Tuning a three-helix minibinder against a hemerythrin family protein

The target was a hemerythrin family protein from Geobacteraceae, and the chain shown may be one domain of it. Proteins of this family are typically helical bundles that hold a pair of iron atoms.

Target sequence: MVVWKDEYLIGVEQVDRQHRELFDRFHRLMDALTGGTARHELQETIVFLESYAEEHFCEEETLLRECHYPDADSHRTAHETFRQQLCGFRESLAEQGATNLLVIETVRALFQWLVDHVCGMDRAFVSYLQQRVK

The binder was a 74-residue minibinder with three helices, and it began as follows.

Starting binder sequence: MEFDVDGMSDDDFEELLEIVRELKKADRKDKLKLVDKLFKLLEKLIDENDLVGIQKVIAVLRKVMFDVLDELAE

The predicted pose of the binder on its target:
Amino acid sequence: MVVWKDEYLIGVEQVDRQHRELFDRFHRLMDALTGGTARHELQETIVFLESYAEEHFCEEETLLRECHYPDADSHRTAHETFRQQLCGFRESLAEQGATNLLVIETVRALFQWLVDHVCGMDRAFVSYLQQRVK
Amino acid sequence: MEFDVDGMSDDDFEELLEIVRELKKADRKDKLKLVDKLFKLLEKLIDENDLVGIQKVIAVLRKVMFDVLDELAE
């Protein structure tokens, strides 16, 4: 049985903060689309997503490993897939600049990531921890 | 009868109205499929430089995201 520790609370709170920042950035990019300035915001958004991925994936994978979470491999696979998407977006930005197509692909990837990973996989992990600590 | 969604009528706007009607009936799985349609419509509207259409699709996408996230939080 995994013993609940205060370190787990701190790690979960930081993950929640990272998710909130991601959510706010998604809405900022959506606002920029409606205002016609999304191409200007795209580089900052990709830089933000890369920083988020490095911090979030490292912290989450450590928690998953320490808790012996059965679906840790699925999380790592999702993390690697998202890293590859971001790498592609950065390469496209460097080669072609901030195009409307790249803006749409970035918004779509972020939407999908928020739904599938943040609210799907990460909430499943939190539920697993809560069942173990009762 | 007429929709109260600003009264504008063209093929792109009719497509959006159909998606909105389907969203009102959709469960979460079907909402996500409709999201794919919304992103395809958004790409088309950007290619057409239809700023009003872009605003309308973005508003729908934002609402769908909140609806899906609320369902998952239950």

The site lay on two helical stretches of the target. One ran from Phe23 to Thr34 and offered Phe23, Phe26, His27, Met30, Asp31 and Leu33. The other ran from Asn100 to Arg123 and offered Leu101, Ile104, Val107, Arg108, Phe111, Leu114, Val115 and Cys119. So the surface was mostly oily, with charge at Asp31, Arg108 and Arg123. The binder met it with helices 2 and 3.

Every structure here, and every verdict on binding, was computed rather than measured. Each variant was compared with the parent sequence, meaning the best design up to that point, and its edits were carried forward only if it was predicted to bind better.

1. The first variant combined L42Q on helix 2 with F66L and L69K on helix 3. In the parent sequence, the binder's Leu42 grazed target Ile104, Phe66 lay against Phe23 and His27, and Leu69 sat among Phe23, Val115 and Cys119. The variant's affinity probably sank below that of the parent sequence. The model gave no trustworthy placement, so new contacts could not be read. L42Q and L69K both put polar groups toward oily residues, a plausible cost, but the three edits were not separated.

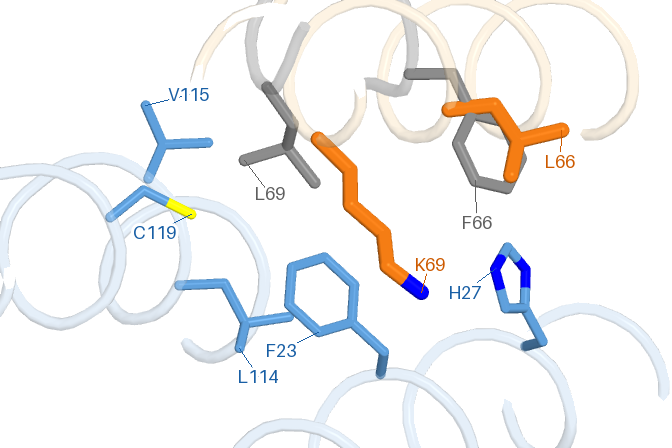
Close-up of L69K and F66L near target Phe23, His27, Leu114, Val115 and Cys119, with the old side chains gray, the new ones orange and the target's residues blue. In every panel, a dashed line is a polar contact in that particular model; the text counts only contacts that most of the models share.

2. Next came F66V alone, at the helix 3 position where Phe66 covered target Phe23 and His27. The F66V variant was predicted to show binding on par with the parent sequence. Val66 made only light contact with target Val3, Lys5 and Tyr8. A smaller side chain gave up the old contacts, and nothing in the new ones explains why so little was lost.

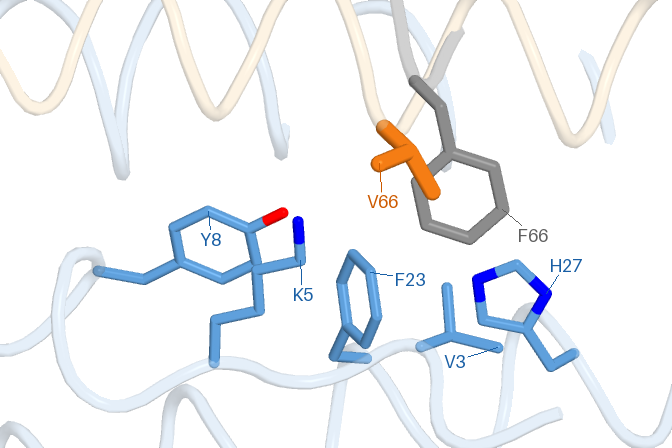
Close-up of F66V, with target Val3, Lys5, Tyr8, Phe23 and His27 drawn.

3. D47R reversed a charge near the end of helix 2, where Asp47 had no lasting contact with the target. For the D47R variant, the predicted binding affinity improved by a large margin, and Arg47 was carried forward. Arg47 made no lasting contact either, but the whole pose shifted. The binder's Leu32 now reached Phe111, and Glu43 met Leu101 and formed a salt bridge with Arg108, while Phe39, Gln55 and Ile58 each lost a contact. The benefit was perhaps indirect, through that new charge pairing at Arg108.

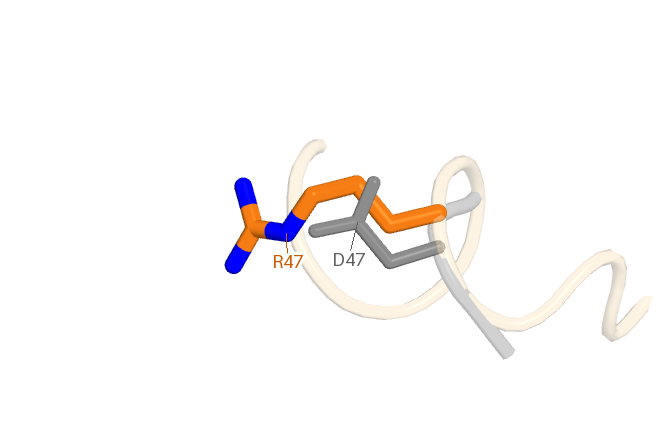
Close-up of D47R, with the old binder laid onto the new pose and no target residue close enough to be drawn.

4. I46A trimmed a helix 2 side chain that, in the new parent sequence, rested on target Asn100, Leu101 and Ile104. Applied to this binder, I46A was predicted to be neutral for binding the target. Ala46 kept Asn100 and Leu101 but let go of Ile104, and the binder's Arg62 gained a hydrogen bond to the backbone of Met30. The bulk of isoleucine was apparently not essential here.

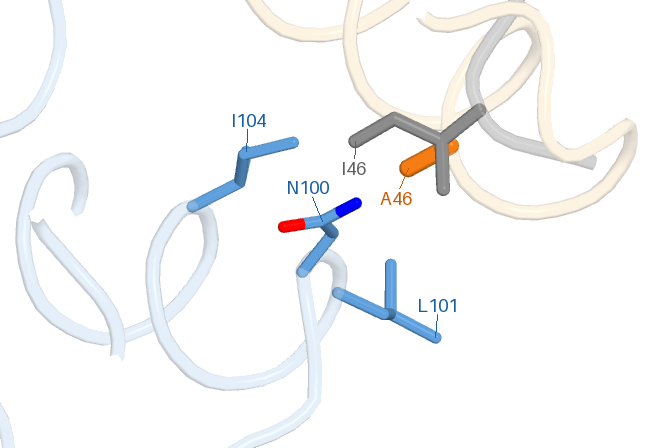
Close-up of I46A, with target Asn100, Leu101 and Ile104 drawn.

5. This variant joined D36L and E43Q on helix 2 with Q55E on helix 3. Asp36 and Glu43 each formed a salt bridge with target Arg108, Glu43 also lay on Leu101, and Gln55 brushed Leu33 and Thr34. With the three edits in place, the binder was predicted to underperform the parent sequence by a wide margin. Its pose was too uncertain to interpret. Two of the edits removed negative charge facing Arg108, which may have mattered, though no single edit can be blamed.

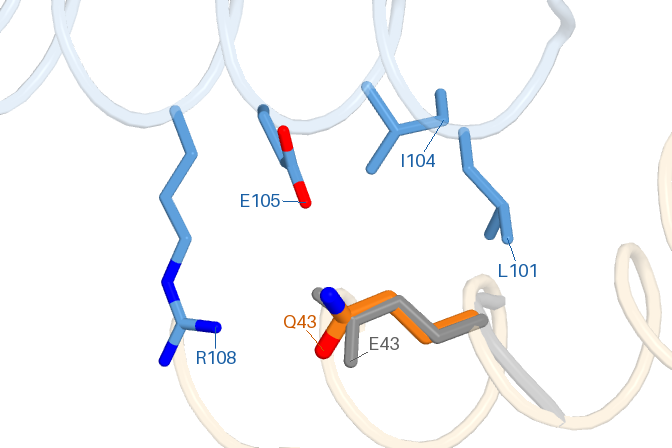
Close-up of E43Q, with the variant laid onto the earlier design's pose and target Leu101, Ile104, Glu105 and Arg108 drawn.

6. M65W enlarged a helix 3 side chain that nestled among target Phe26, Met30 and Phe111. The M65W variant's affinity probably sank far below that of the parent sequence. No reliable pose emerged, so the contacts cannot say why. Tryptophan is much bulkier than methionine, and it may simply have been too large for the space.

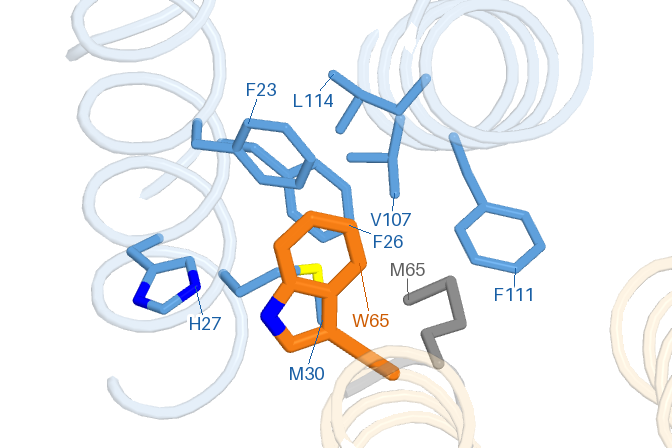
Close-up of M65W, with the variant laid onto the earlier design's pose and target Phe23, Phe26, His27, Met30, Val107, Phe111 and Leu114 drawn.

7. R62Y replaced a helix 3 arginine that lay along target Met30 and formed a salt bridge with Asp31. The R62Y variant was predicted to show binding on par with the parent sequence. Tyr62 touched Val2, Phe26 and Met30 and formed a hydrogen bond with His27. The pose shifted: Glu43 lost both Leu101 and its salt bridge with Arg108, while Phe39 gained Phe111, and Ile46 and Ile54 gained Leu33. Tyrosine's mix of ring and polar group may have made up for the lost charge.

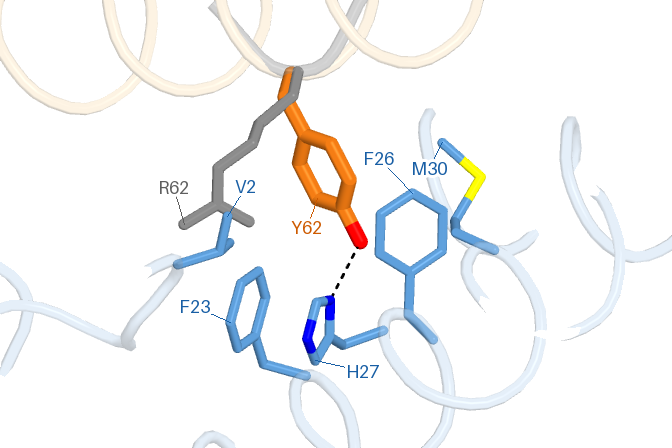
Close-up of R62Y, with the old binder laid onto the new pose and target Val2, Phe23, Phe26, His27 and Met30 drawn.

8. V35A shaved down a helix 2 side chain resting on target Phe111. For the V35A variant, the predicted binding affinity declined steeply. Ala35 still touched Phe111, but on helix 3 Met65 lost Met30, and Phe66 lost both Phe26 and Met30. Phe39, Gln55 and Ile58 picked up contacts elsewhere. Alanine offers less oily surface than valine, which may have weakened the fit against Phe111.

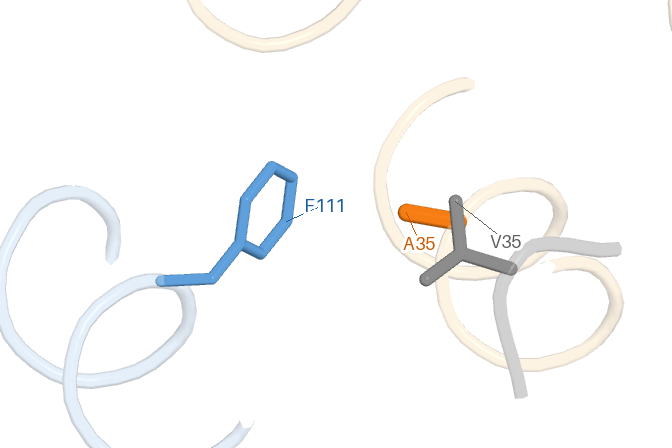
Close-up of V35A, with target Phe111 drawn.

9. L69P fell in the middle of the helix 3 contact surface, where Leu69 sat among target Phe23, Phe26, Phe111 and Leu114. Applied to this binder, L69P was predicted to be severely detrimental to binding the target. Pro69 had no lasting contact, the pose moved, and Arg62, Val68 and Leu72 each lost a contact as well. Proline disrupts helices, so the damage probably spread beyond the one side chain.

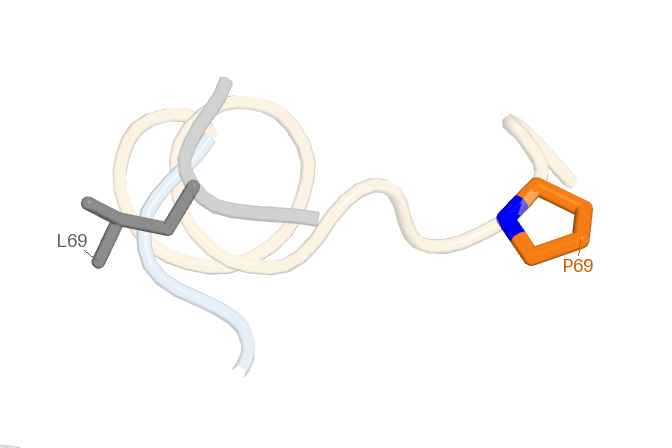
Close-up of L69P, with the old binder laid onto the new pose and no target residue close enough to be drawn.

10. Here K33A and I46A on helix 2 came with R62G on helix 3. Lys33 had no lasting target contact, Ile46 lay on Asn100, Leu101 and Ile104, and Arg62 held Met30 and Asp31. With these edits in place, the binder was predicted to underperform the parent sequence. Ala46 behaved as it had alone, when binding was predicted to hold level. Gly62 merely grazed Met30, and Phe66 and Leu69 lost contacts. The missing salt bridge to Asp31 is a reasonable suspect, although K33A was never tested apart from it.

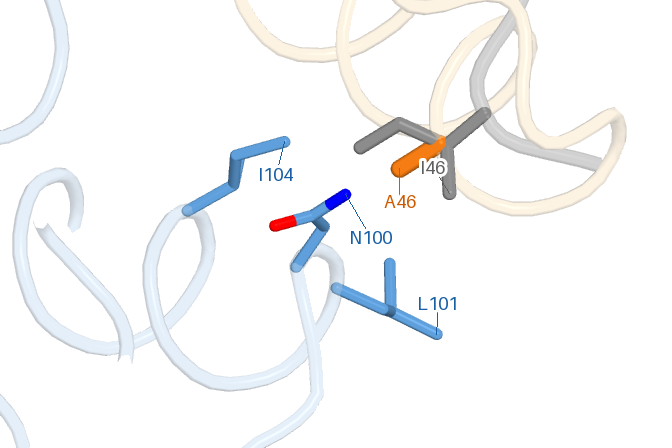
Close-up of I46A, with target Asn100, Leu101 and Ile104 drawn.

11. F39Y added a hydroxyl group to a helix 2 ring that lay against target Ile104, Val107 and Arg108. The F39Y variant's affinity probably sank below that of the parent sequence. Tyr39 kept Ile104 and Arg108 and made a hydrogen bond to the backbone of Arg108, but it lost Val107, and the salt bridge between Glu43 and Arg108 disappeared. The added polar group may have cost more in these oily surroundings than its hydrogen bond returned.

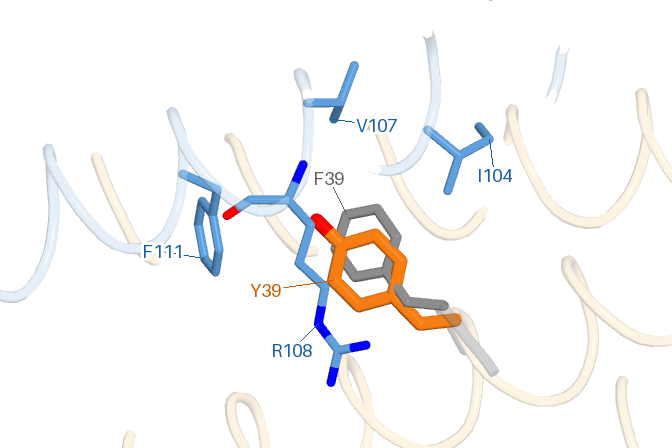
Close-up of F39Y, with target Ile104, Val107, Arg108 and Phe111 drawn.

12. L42P on helix 2 was joined by V68I and L72M on helix 3. Leu42 touched target Ile104, Val68 touched Phe111, and Leu72 met Val115 and Cys119 while its backbone hydrogen-bonded to Arg123. The combined variant was predicted to bind the target much less well than the parent sequence. All three new residues kept those contacts, and only Ile46 lost one, to Ile104. The contacts therefore do not explain the drop. Proline within a helix is a likely source of strain, but it was not isolated.

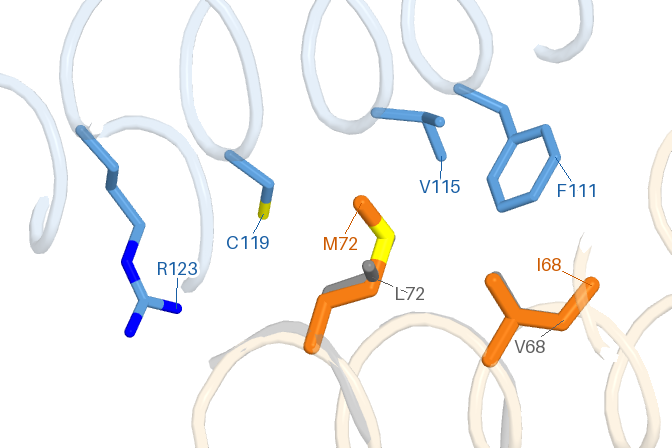
Close-up of L72M and V68I, with target Phe111, Val115, Cys119 and Arg123 drawn.

13. R62F returned to the helix 3 arginine that paired with target Asp31 and lay on Met30. For the R62F variant, the predicted binding affinity declined. Phe62 gathered plenty of contacts, with Val2, Phe23, Phe26, His27 and Met30, yet the pose shifted and Glu43 lost its salt bridge with Arg108. Tyrosine here had cost that same salt bridge and was still predicted to hold level. Unlike arginine and tyrosine, phenylalanine has no polar group, which may be the difference.

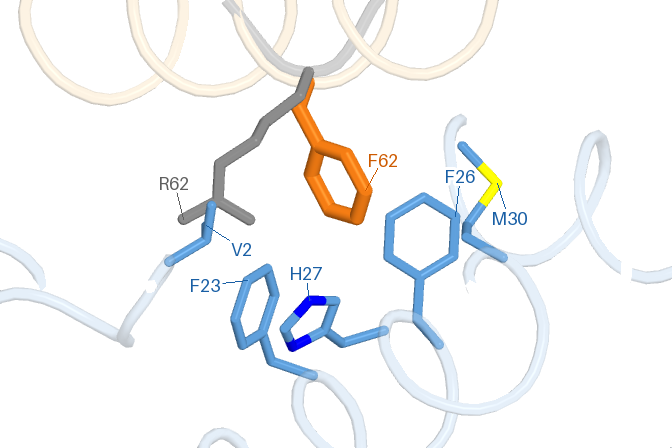
Close-up of R62F, with the old binder laid onto the new pose and target Val2, Phe23, Phe26, His27 and Met30 drawn.

14. L72F enlarged a residue near the end of helix 3, where Leu72 lay on target Val115 and Cys119 and its backbone hydrogen-bonded to Arg123. Applied to this binder, L72F was predicted to be strongly detrimental to binding the target. Phe72 kept only Cys119, and the backbone hydrogen bond was gone. Met65 and Phe66 also lost contacts. The larger ring probably did not fit where leucine had.

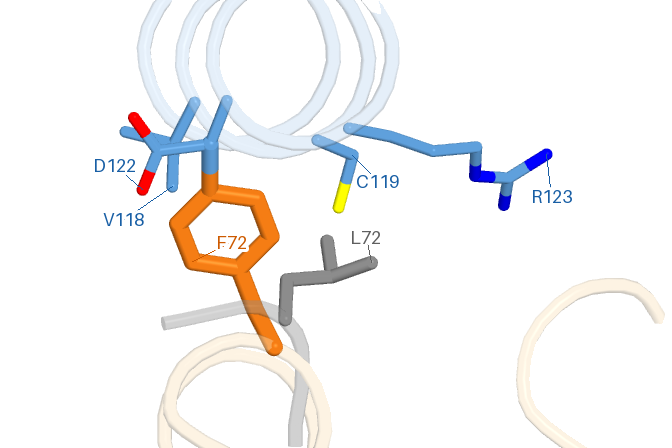
Close-up of L72F, with the old binder laid onto the new pose and target Val118, Cys119, Asp122 and Arg123 drawn.

15. D36S and I46Y on helix 2 were combined with I58V on helix 3. Asp36 formed a salt bridge with target Arg108, Ile46 covered Asn100, Leu101 and Ile104, and Ile58 lay on Leu33. With these edits in place, the binder was predicted to underperform the parent sequence by a wide margin. Ser36 touched nothing lastingly, Tyr46 exchanged Leu101 for Leu33, and Val58 moved to Met30 and Thr34. In the shifted pose Glu43 also lost Arg108. Losing both acidic partners of that arginine probably hurt, though the edits cannot be separated.

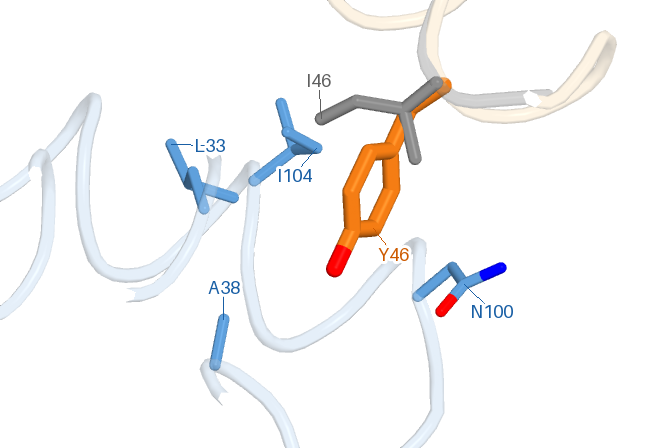
Close-up of I46Y, with the old binder laid onto the new pose and target Leu33, Ala38, Asn100 and Ile104 drawn.

16. L42M on helix 2 was combined with F66Y and L69F on helix 3. Leu42 touched target Ile104, Phe66 lay on Phe26, His27 and Met30, and Leu69 sat among Phe23, Phe26, Phe111 and Leu114. The combined variant's affinity probably sank far below that of the parent sequence. Met42 held its place, but Tyr66 lost all lasting contact and Phe69 kept only Phe23 and Leu114. A bulkier ring at 69 may have crowded the interface, but this variant alone cannot show which edit did the harm.

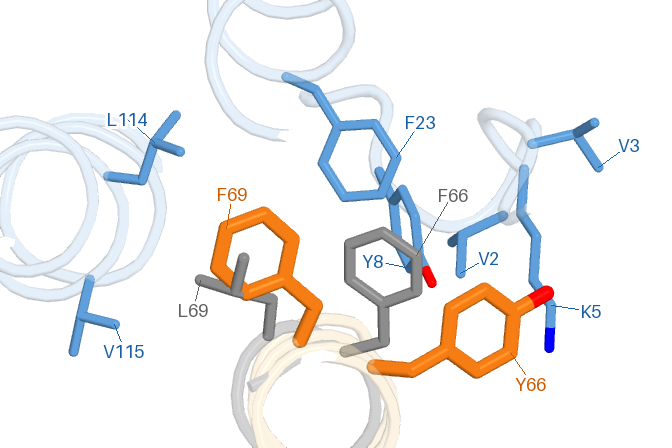
Close-up of L69F and F66Y, with the old binder laid onto the new pose and target Val2, Val3, Lys5, Tyr8, Phe23, Leu114 and Val115 drawn.

17. K40D on helix 2 came with A73Q and E74Q at the binder's far end. Lys40 brushed target Arg108, Ala73 brushed Arg123, and Glu74 had no lasting contact. The combined variant was predicted to bind the target better than the parent sequence, and all three edits were carried forward. Asp40 formed a salt bridge with Arg108, Asp36 added a backbone hydrogen bond to that arginine, Gln73 lay on Phe23, and Gln74 grazed Arg123. Replacing a like charge with an opposite one beside Arg108 probably helped, but the shares of the three edits are unknown.

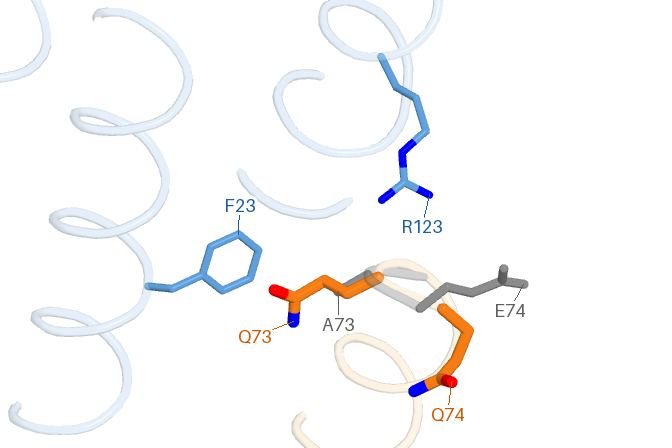
Close-up of A73Q and E74Q, with target Phe23 and Arg123 drawn.

18. F66Y was now tried alone, on the helix 3 ring that touched target Phe26, His27 and Met30. For the F66Y variant, the predicted binding affinity held steady. Tyr66 kept Phe26 and Met30 and formed a hydrogen bond with His27, while Arg62 gained one with Thr34. The new hydrogen bond may have offset the cost of a more polar ring. The result also suggests that F66Y by itself was not what sank the earlier combination with L42M and L69F.

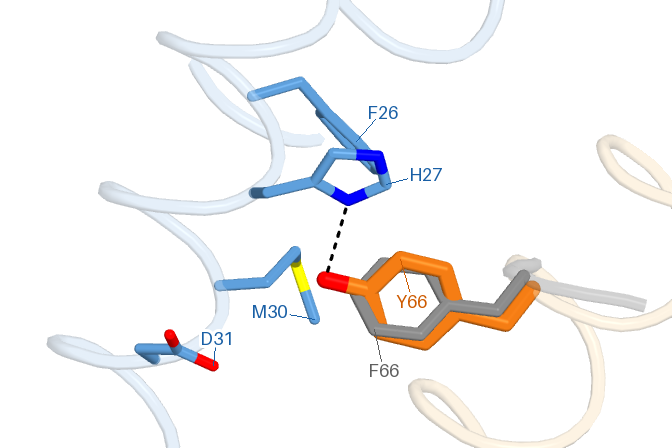
Close-up of F66Y, with target Phe26, His27, Met30 and Asp31 drawn.

19. F39I removed the helix 2 ring that lay against target Ile104, Val107 and Arg108. Applied to this binder, F39I was predicted to be severely detrimental to binding the target. The model could not place the variant with confidence, so its contacts are unknown. Isoleucine is oily but has no flat ring. Tyrosine, which keeps the ring, had brought a smaller predicted loss, so the aromatic ring itself may matter.

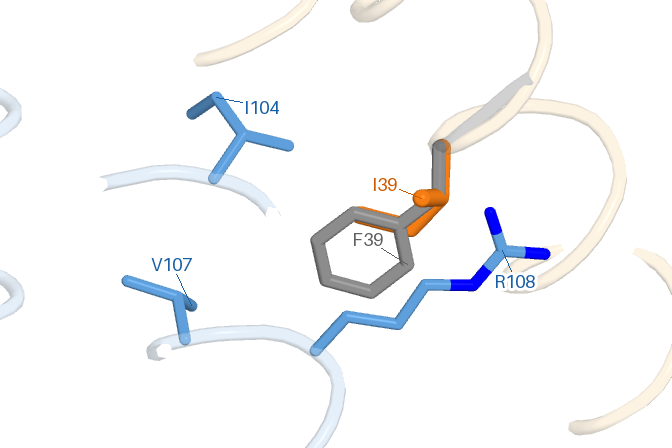
Close-up of F39I, with the variant laid onto the earlier design's pose and target Ile104, Val107 and Arg108 drawn.

The best design overall was therefore the starting binder with D47R, K40D, A73Q and E74Q, and it was predicted to bind far better than the start.

Final binder sequence: MEFDVDGMSDDDFEELLEIVRELKKADRKDKLKLVDKLFDLLEKLIRENDLVGIQKVIAVLRKVMFDVLDELQQ

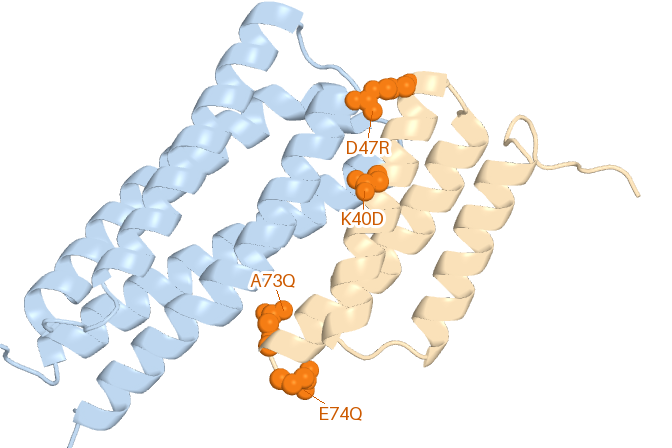
The whole final complex, with the target pale blue, the binder pale orange and the side chains that differ from the start shown as orange spheres.

What, then, does this target want from a binder? The predictions favor an oily core on helices 2 and 3, closely matched in size. Phe39 should stay phenylalanine, since both tyrosine and isoleucine lost ground. Val35 should not shrink to alanine, Met65 should not grow to tryptophan, and Leu72 should not become phenylalanine. Leu69 did not tolerate proline, and the combinations carrying lysine or phenylalanine there also fell.

Around that core, the predictions favor acidic side chains facing target Arg108. Asp36, Asp40 and Glu43 fill that role in the final design, although the evidence for each comes from combined edits. Position 62, near target His27 and Asp31, seems to want a polar group along with some bulk: tyrosine held level with arginine, while phenylalanine fell, as did a combination containing glycine. Arg47 brought a large predicted gain on its own, for reasons its contacts only partly suggest.

Some positions were forgiving. Position 66 accepted valine or tyrosine, and position 46 accepted alanine. What to avoid is proline within the contacting helices, firmly at 69 and more tentatively at 42, along with oversized rings in the packed core and the loss of negative charge near Arg108.